User: The target is dTDP-4-dehydrorhamnose 3,5-epimerase.

Target sequence: MSDLITKIHDLQLTILKQIKDERGAVYHYFKSTNITYKGFGEAYYSKINPNVIKGWKLHYRIHQHFCVPFGAVKIVIFDDRDDSPSKGQVDEIILNDTTNYHLLSMPPGLWYSFKCISDDFALLANIIDQEHDVLESINLPLINNNIPYEWK

Starting binder: GPSSPYTVDEVLAWVDLRDFEGNDEMLDAVAEAIESGDPTELLRKLAEWLADKGKPEQLRIAREMLAAQ

Co-folded model of the target and the binder:
Amino acid sequence: MSDLITKIHDLQLTILKQIKDERGAVYHYFKSTNITYKGFGEAYYSKINPNVIKGWKLHYRIHQHFCVPFGAVKIVIFDDRDDSPSKGQVDEIILNDTTNYHLLSMPPGLWYSFKCISDDFALLANIIDQEHDVLESINLPLINNNIPYEWK
Amino acid sequence: GPSSPYTVDEVLAWVDLRDFEGNDEMLDAVAEAIESGDPTELLRKLAEWLADKGKPEQLRIAREMLAAQ
């Protein structure tokens, strides 16, 4: 169940805890009891310099769990799945380490792209349910595609 | 330049560097493209790599980008 509203079916935003005191903070990220947990394959960070854009990418099988523990990232998701009740919808989601400290859980079959929108670099954490496999994904360029979104 | 509709930055946005883990030849091609500002050799190597991986839709895209150079 999604804590926050999204347009795309099975795309989920979960509010994450930050436990802060005078020494620093504990940022919760991912638990095996999360409803979106499908097993563990790999965890990694993407370091994204300001204004850098990555995308577009689609995974055929991998479930992804995005979190931004430093900086801010705008993530755009497009649903072109054949049998989706939200086919054609676009979600624009900001994740950061302040007001939008959330877990974005993405099922397979969605197109996604992201941009660092903070003044300093951003860290985009991802936990995926299978190890990276070049054969289960596909990419489209930022231009000359059929995705109904253009980065500004 | 005027001969390239795809910049290095546009090619790098499209590729996933995780695909090249342990592939020094591809990682070197990425570094050379960044240093030179010319994605032509990277695109040529990408096309070979995509053909080897059996990714025909991606290969078509890489060849279109290369032809536009």

Advisor: All structures and binding outcomes here are computed predictions, not measurements.

User: Would changing the binder's A to Y at position 13, R to Q at 18 and Q to V at 58 hurt binding?

Advisor: Yes, it's predicted to hurt badly. Originally, A13 hydrogen-bonds backbone to backbone with target G55 and rests against L142, R18 bonds to target Y44 and H132, and Q58 lies against target I138 and N139. The variant cannot be placed reliably, so neither new contacts nor a single culprit can be identified. The starting binder remains our reference for comparison.

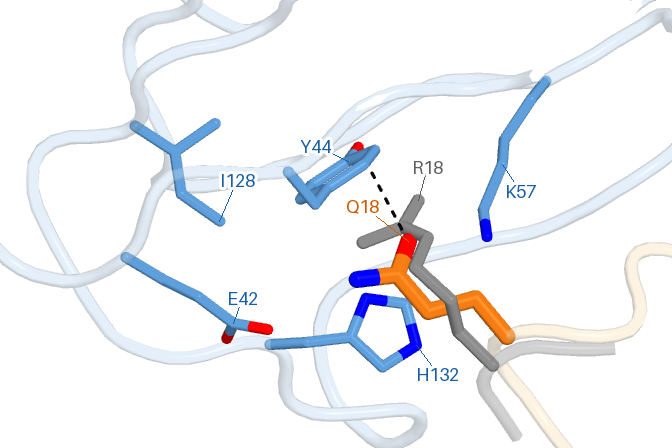
R to Q at position 18, old side chain gray and new orange, with target residues including Y44 and H132 in blue. Dashes in these pictures mark polar contacts in a single prediction; some don't hold up in repeat predictions, and the text doesn't count them.

User: I to Y at position 61: keep or toss?

Advisor: Toss; predicted binding worsens. Binder I61, in helix 4, sits against target P141. Tyrosine retains that contact and reaches target L140 and the N144 backbone, so the added contacts don't explain the decline.

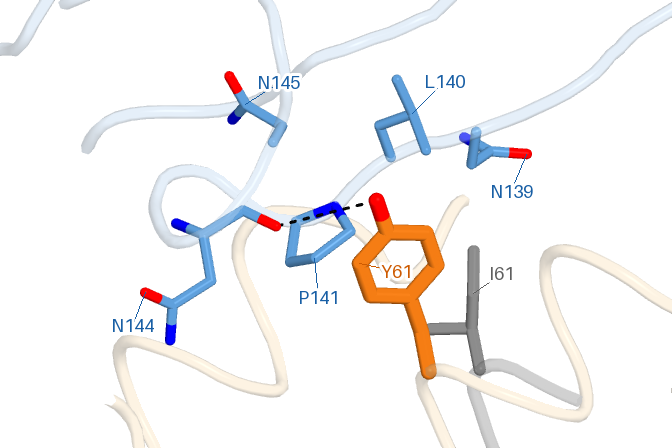
I to Y at position 61, with target L140, P141 and N144.

User: Tighter or looser after K to G at position 55?

Advisor: Much looser, in the prediction. This loop lysine hydrogen-bonds to the target backbone at V134 and S137, while glycine makes no lasting contact. Binder K53 takes over those bonds, but binder Y6, W14 and W49 lose contacts. Glycine may leave the loop too flexible.

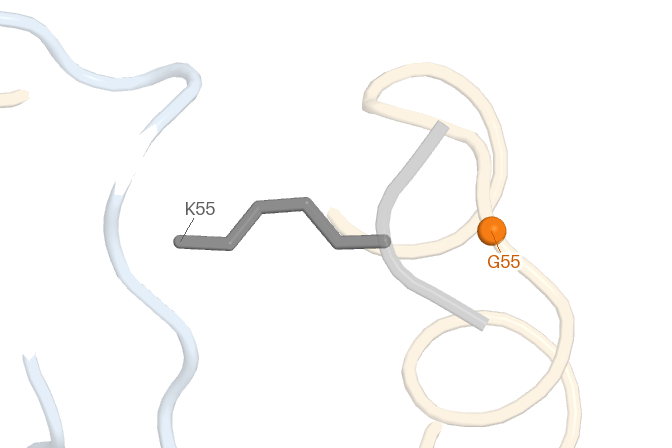
K to G at position 55, with the old binder overlaid on the new pose.

User: Does binding survive W to F at position 14 intact?

Advisor: Yes, and it's predicted to improve. This helix 1 residue still lies against target N139, L140 and P141 and keeps its backbone bond to N139. Tryptophan's side-chain hydrogen bond goes, but the smaller ring may settle better, as binder Y6, A13 and K55 gain packing. This becomes the reference.

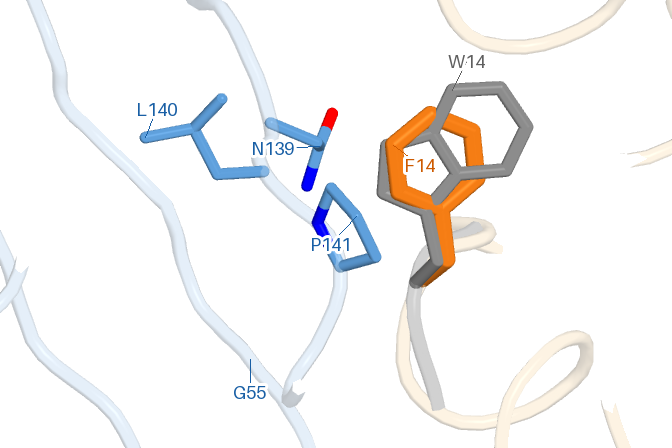
W to F at position 14, with target N139, L140 and P141.

User: Would Q to E at position 58 hurt how the binder sticks?

Advisor: No, it's expected to help, actually. Glutamate in helix 4 preserves glutamine's packing against target I138 and N139 and its bond to the N139 backbone. It adds a hydrogen bond to that asparagine's side chain, plausibly because carboxylate is a strong acceptor. Binder Y6 and V15 lose contacts, but E58 joins the reference.

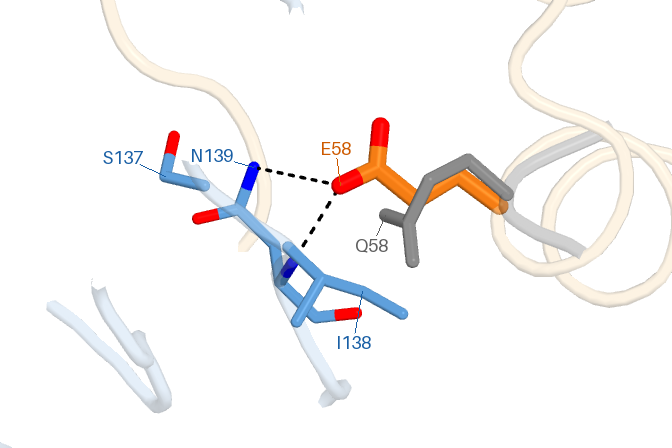
Q to E at position 58, with target S137, I138 and N139.

User: E to L at position 57: keep or toss?

Advisor: Either; predicted binding is about the same. Both side chains lean on target I138 from helix 4, suggesting that glutamate's carbon stem is already enough. The reference keeps E57.

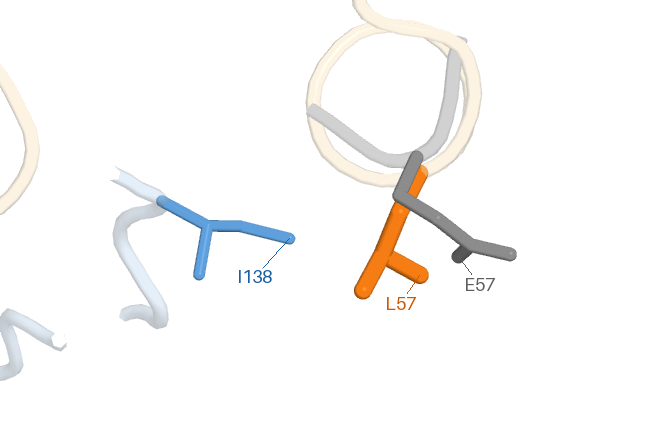
E to L at position 57, with target I138.

User: Tighter or looser after D to R at position 52?

Advisor: Neither, really, as modelled. This helix 3 position has no persistent target contact with either residue, which probably explains why reversing its charge matters little. The reference stands.

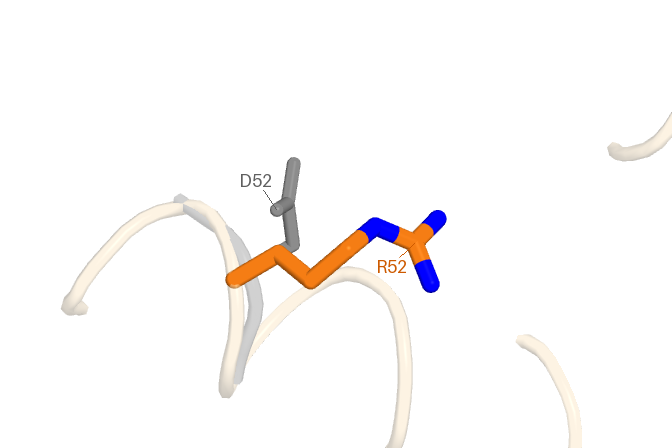
D to R at binder position 52.

User: Does binding survive M to Y at position 65?

Advisor: No, it's predicted to weaken sharply. Both residues meet target P141 from helix 4. Binder K55 loses packing against target V134, but that also happens in neutral rounds, so the contacts don't explain the drop. Perhaps a rigid ring fits less well than flexible methionine, which stays.

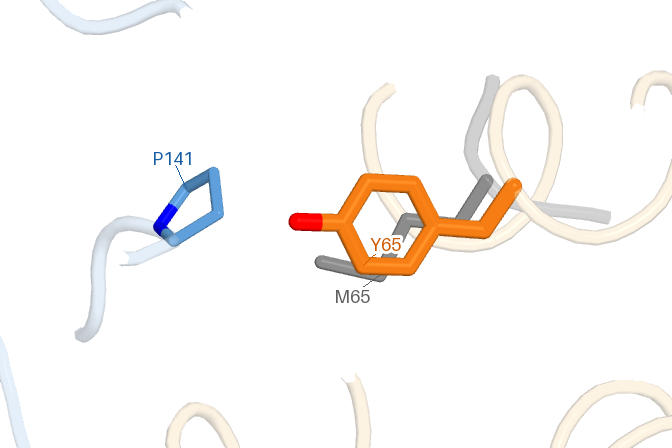
M to Y at position 65, with target P141.

User: Would L to S at position 12, E to W at 57 and E to R at 58 hurt?

Advisor: Yes, the predicted damage is large. Binder position 12 loses its backbone bond to target K54, while W57 still touches target I138. Binder R58 abandons target I138 and N139 for the S137 backbone, and binder R18 loses its bond to target Y44. Losing glutamate's grip may contribute, but this round isolates no change. None is kept.

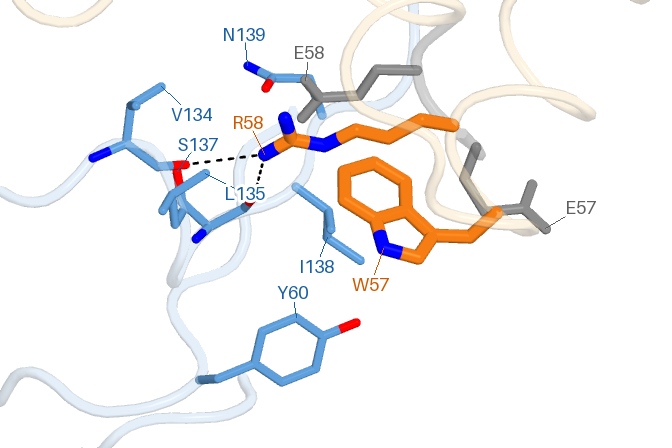
E to R at position 58 and E to W at 57, with target S137, I138 and N139.

User: S to V at position 3: keep or toss, binding-wise?

Advisor: Either; computed binding is essentially unaffected. Both residues only graze target N144 from the binder's opening loop, so the reference retains serine.

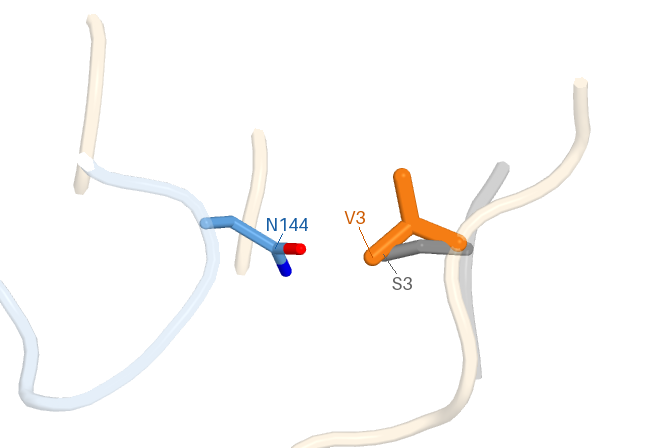
S to V at position 3, with target N144.

User: Tighter or looser after P to V at position 2, S to R at 4 and V to I at 15?

Advisor: Tighter, the prediction says. Binder positions 2 and 4 previously had no stable contact; now V2 makes a backbone hydrogen bond to target N144 and R4 brushes target I143. Position 15 still skims target K54, and binder E58 loses its bond to the target's N139 backbone. Replacing proline frees a backbone NH, which might help, but the credit can't be divided. All three enter the reference.

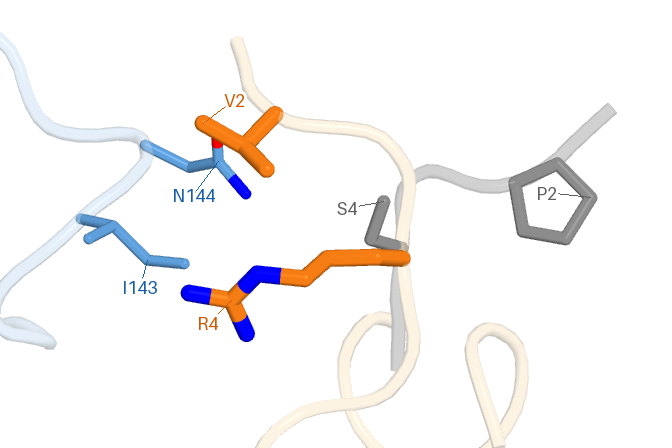
P to V at position 2 and S to R at 4, with target I143 and N144 and the old binder overlaid on the new pose.

User: Does binding survive L to W at position 12 intact?

Advisor: Yes, it's predicted to hold level. Leucine in helix 1 hardly reaches target K54 in the current reference. Tryptophan lies against target V52 and K54 and makes a backbone bond to K54, yet the extra contact brings no clear benefit. Leucine stays.

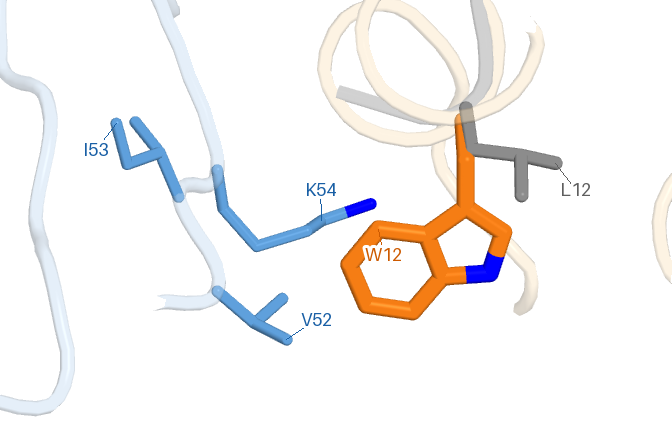
L to W at position 12, with target V52, I53 and K54.

User: Would K to N at position 53 hurt?

Advisor: No, the prediction shows no real effect. The helix 3 lysine only brushes target V134 and L135, and asparagine only L135, so the position looks peripheral despite some shifted bonds elsewhere. The reference is unchanged.

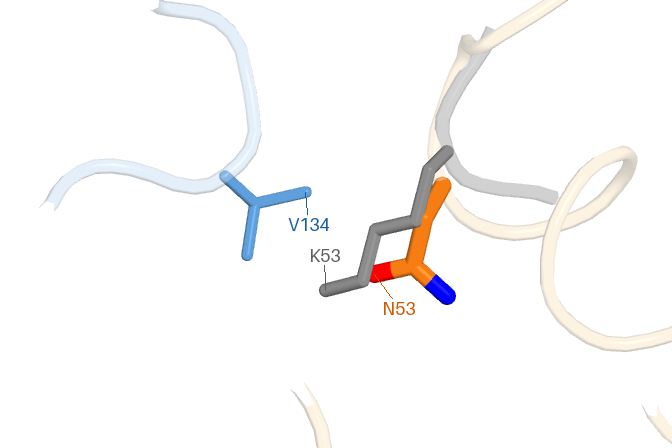
K to N at position 53, with target V134.

User: L to A at position 12: keep or toss?

Advisor: Either; modelled binding hardly moves. Alanine grazes target K54 just as leucine does. With tryptophan also tolerated, size seems unimportant here. The reference keeps leucine.

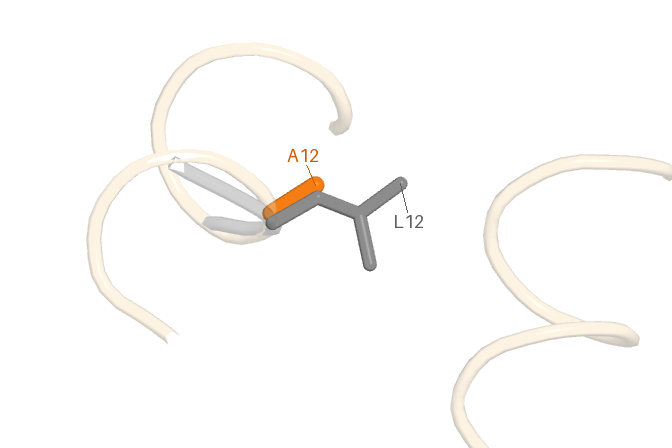
L to A at binder position 12.

User: Tighter or looser after E to Y at position 10, F to M at 14 and E to Y at 58?

Advisor: Far looser, by prediction. Binder position 10, in helix 1, goes from brushing target I143 to resting on L142 and I143. Binder M14 keeps its packing but loses the backbone bond to target N139, while Y58 retains glutamate's contacts without its charge. The backbone bond to target N144 passes from binder V2 to R4. Losing the ring at 14 or the charge at 58 could matter, but neither is isolated. The reference stands.

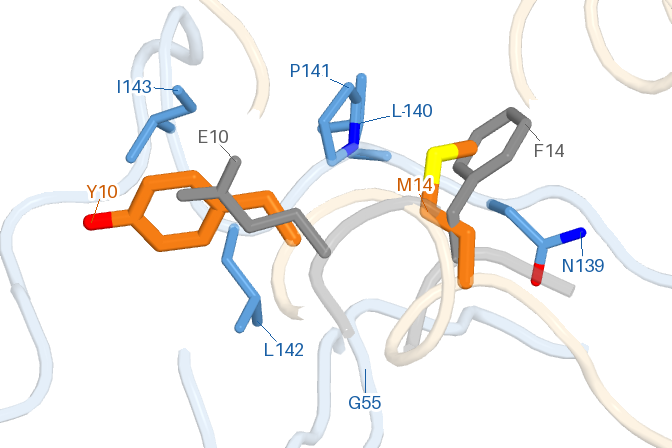
F to M at position 14 and E to Y at 10, with target G55 and N139 through I143.

User: Does binding survive W to Y at position 49?

Advisor: Yes, it's predicted to stay intact. Tryptophan in helix 3 rests on target V134, which the smaller tyrosine scarcely reaches. Binder E58 regains its bond to the target's N139 backbone, possibly compensating. Tryptophan stays.

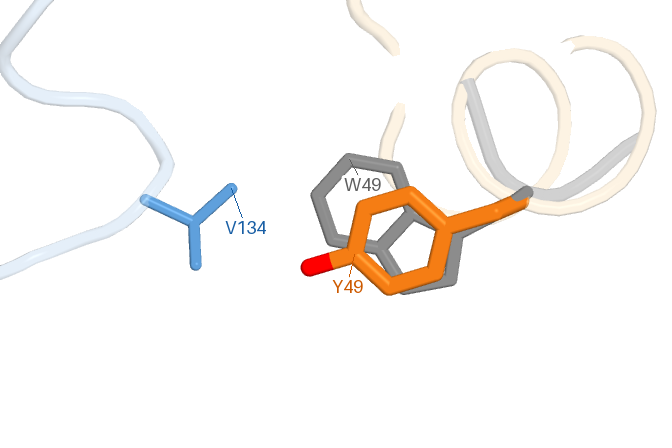
W to Y at position 49, with target V134.

User: Which design comes out best overall?

Advisor: The reference carrying V2, R4, F14, I15 and E58. It is predicted to bind far better than the start, with a confidently modelled interface.

Its sequence: GVSRPYTVDEVLAFIDLRDFEGNDEMLDAVAEAIESGDPTELLRKLAEWLADKGKPEELRIAREMLAAQ

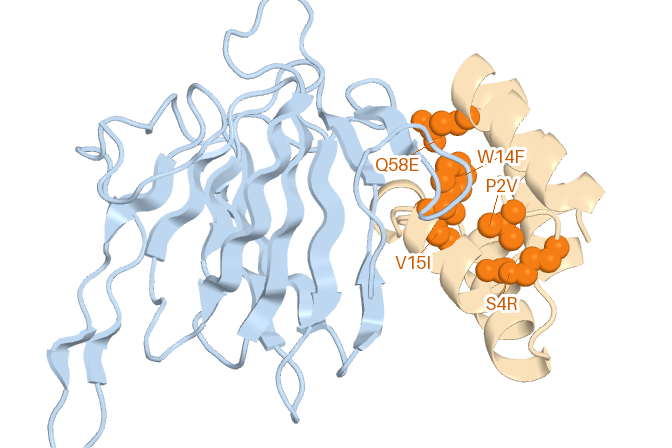
The final complex, target pale blue and binder pale orange, with side chains that differ from the start as orange spheres.

User: What does this target want from a binder?

Advisor: The predictions favor nonpolar packing and hydrogen bonds along target V134 through N144. On the binder, that means phenylalanine at 14 against target N139 to P141, glutamate at 58 beside target I138 and N139, and lysine at 55 reaching the target backbone at V134 and S137. Against target P141, they favor isoleucine at binder position 61 and methionine at 65.

Binder Y6, A13, D16, R18 and D19 supply further contacts, including D16's salt bridge to target K57, though none is tested alone. Binder positions 3, 12, 49, 52, 53 and 57 tolerate the single changes tried, without gain.

The predictions argue against glycine at 55 and tyrosine at 61 or 65, and against assuming that a larger side chain with more contacts makes a better binder.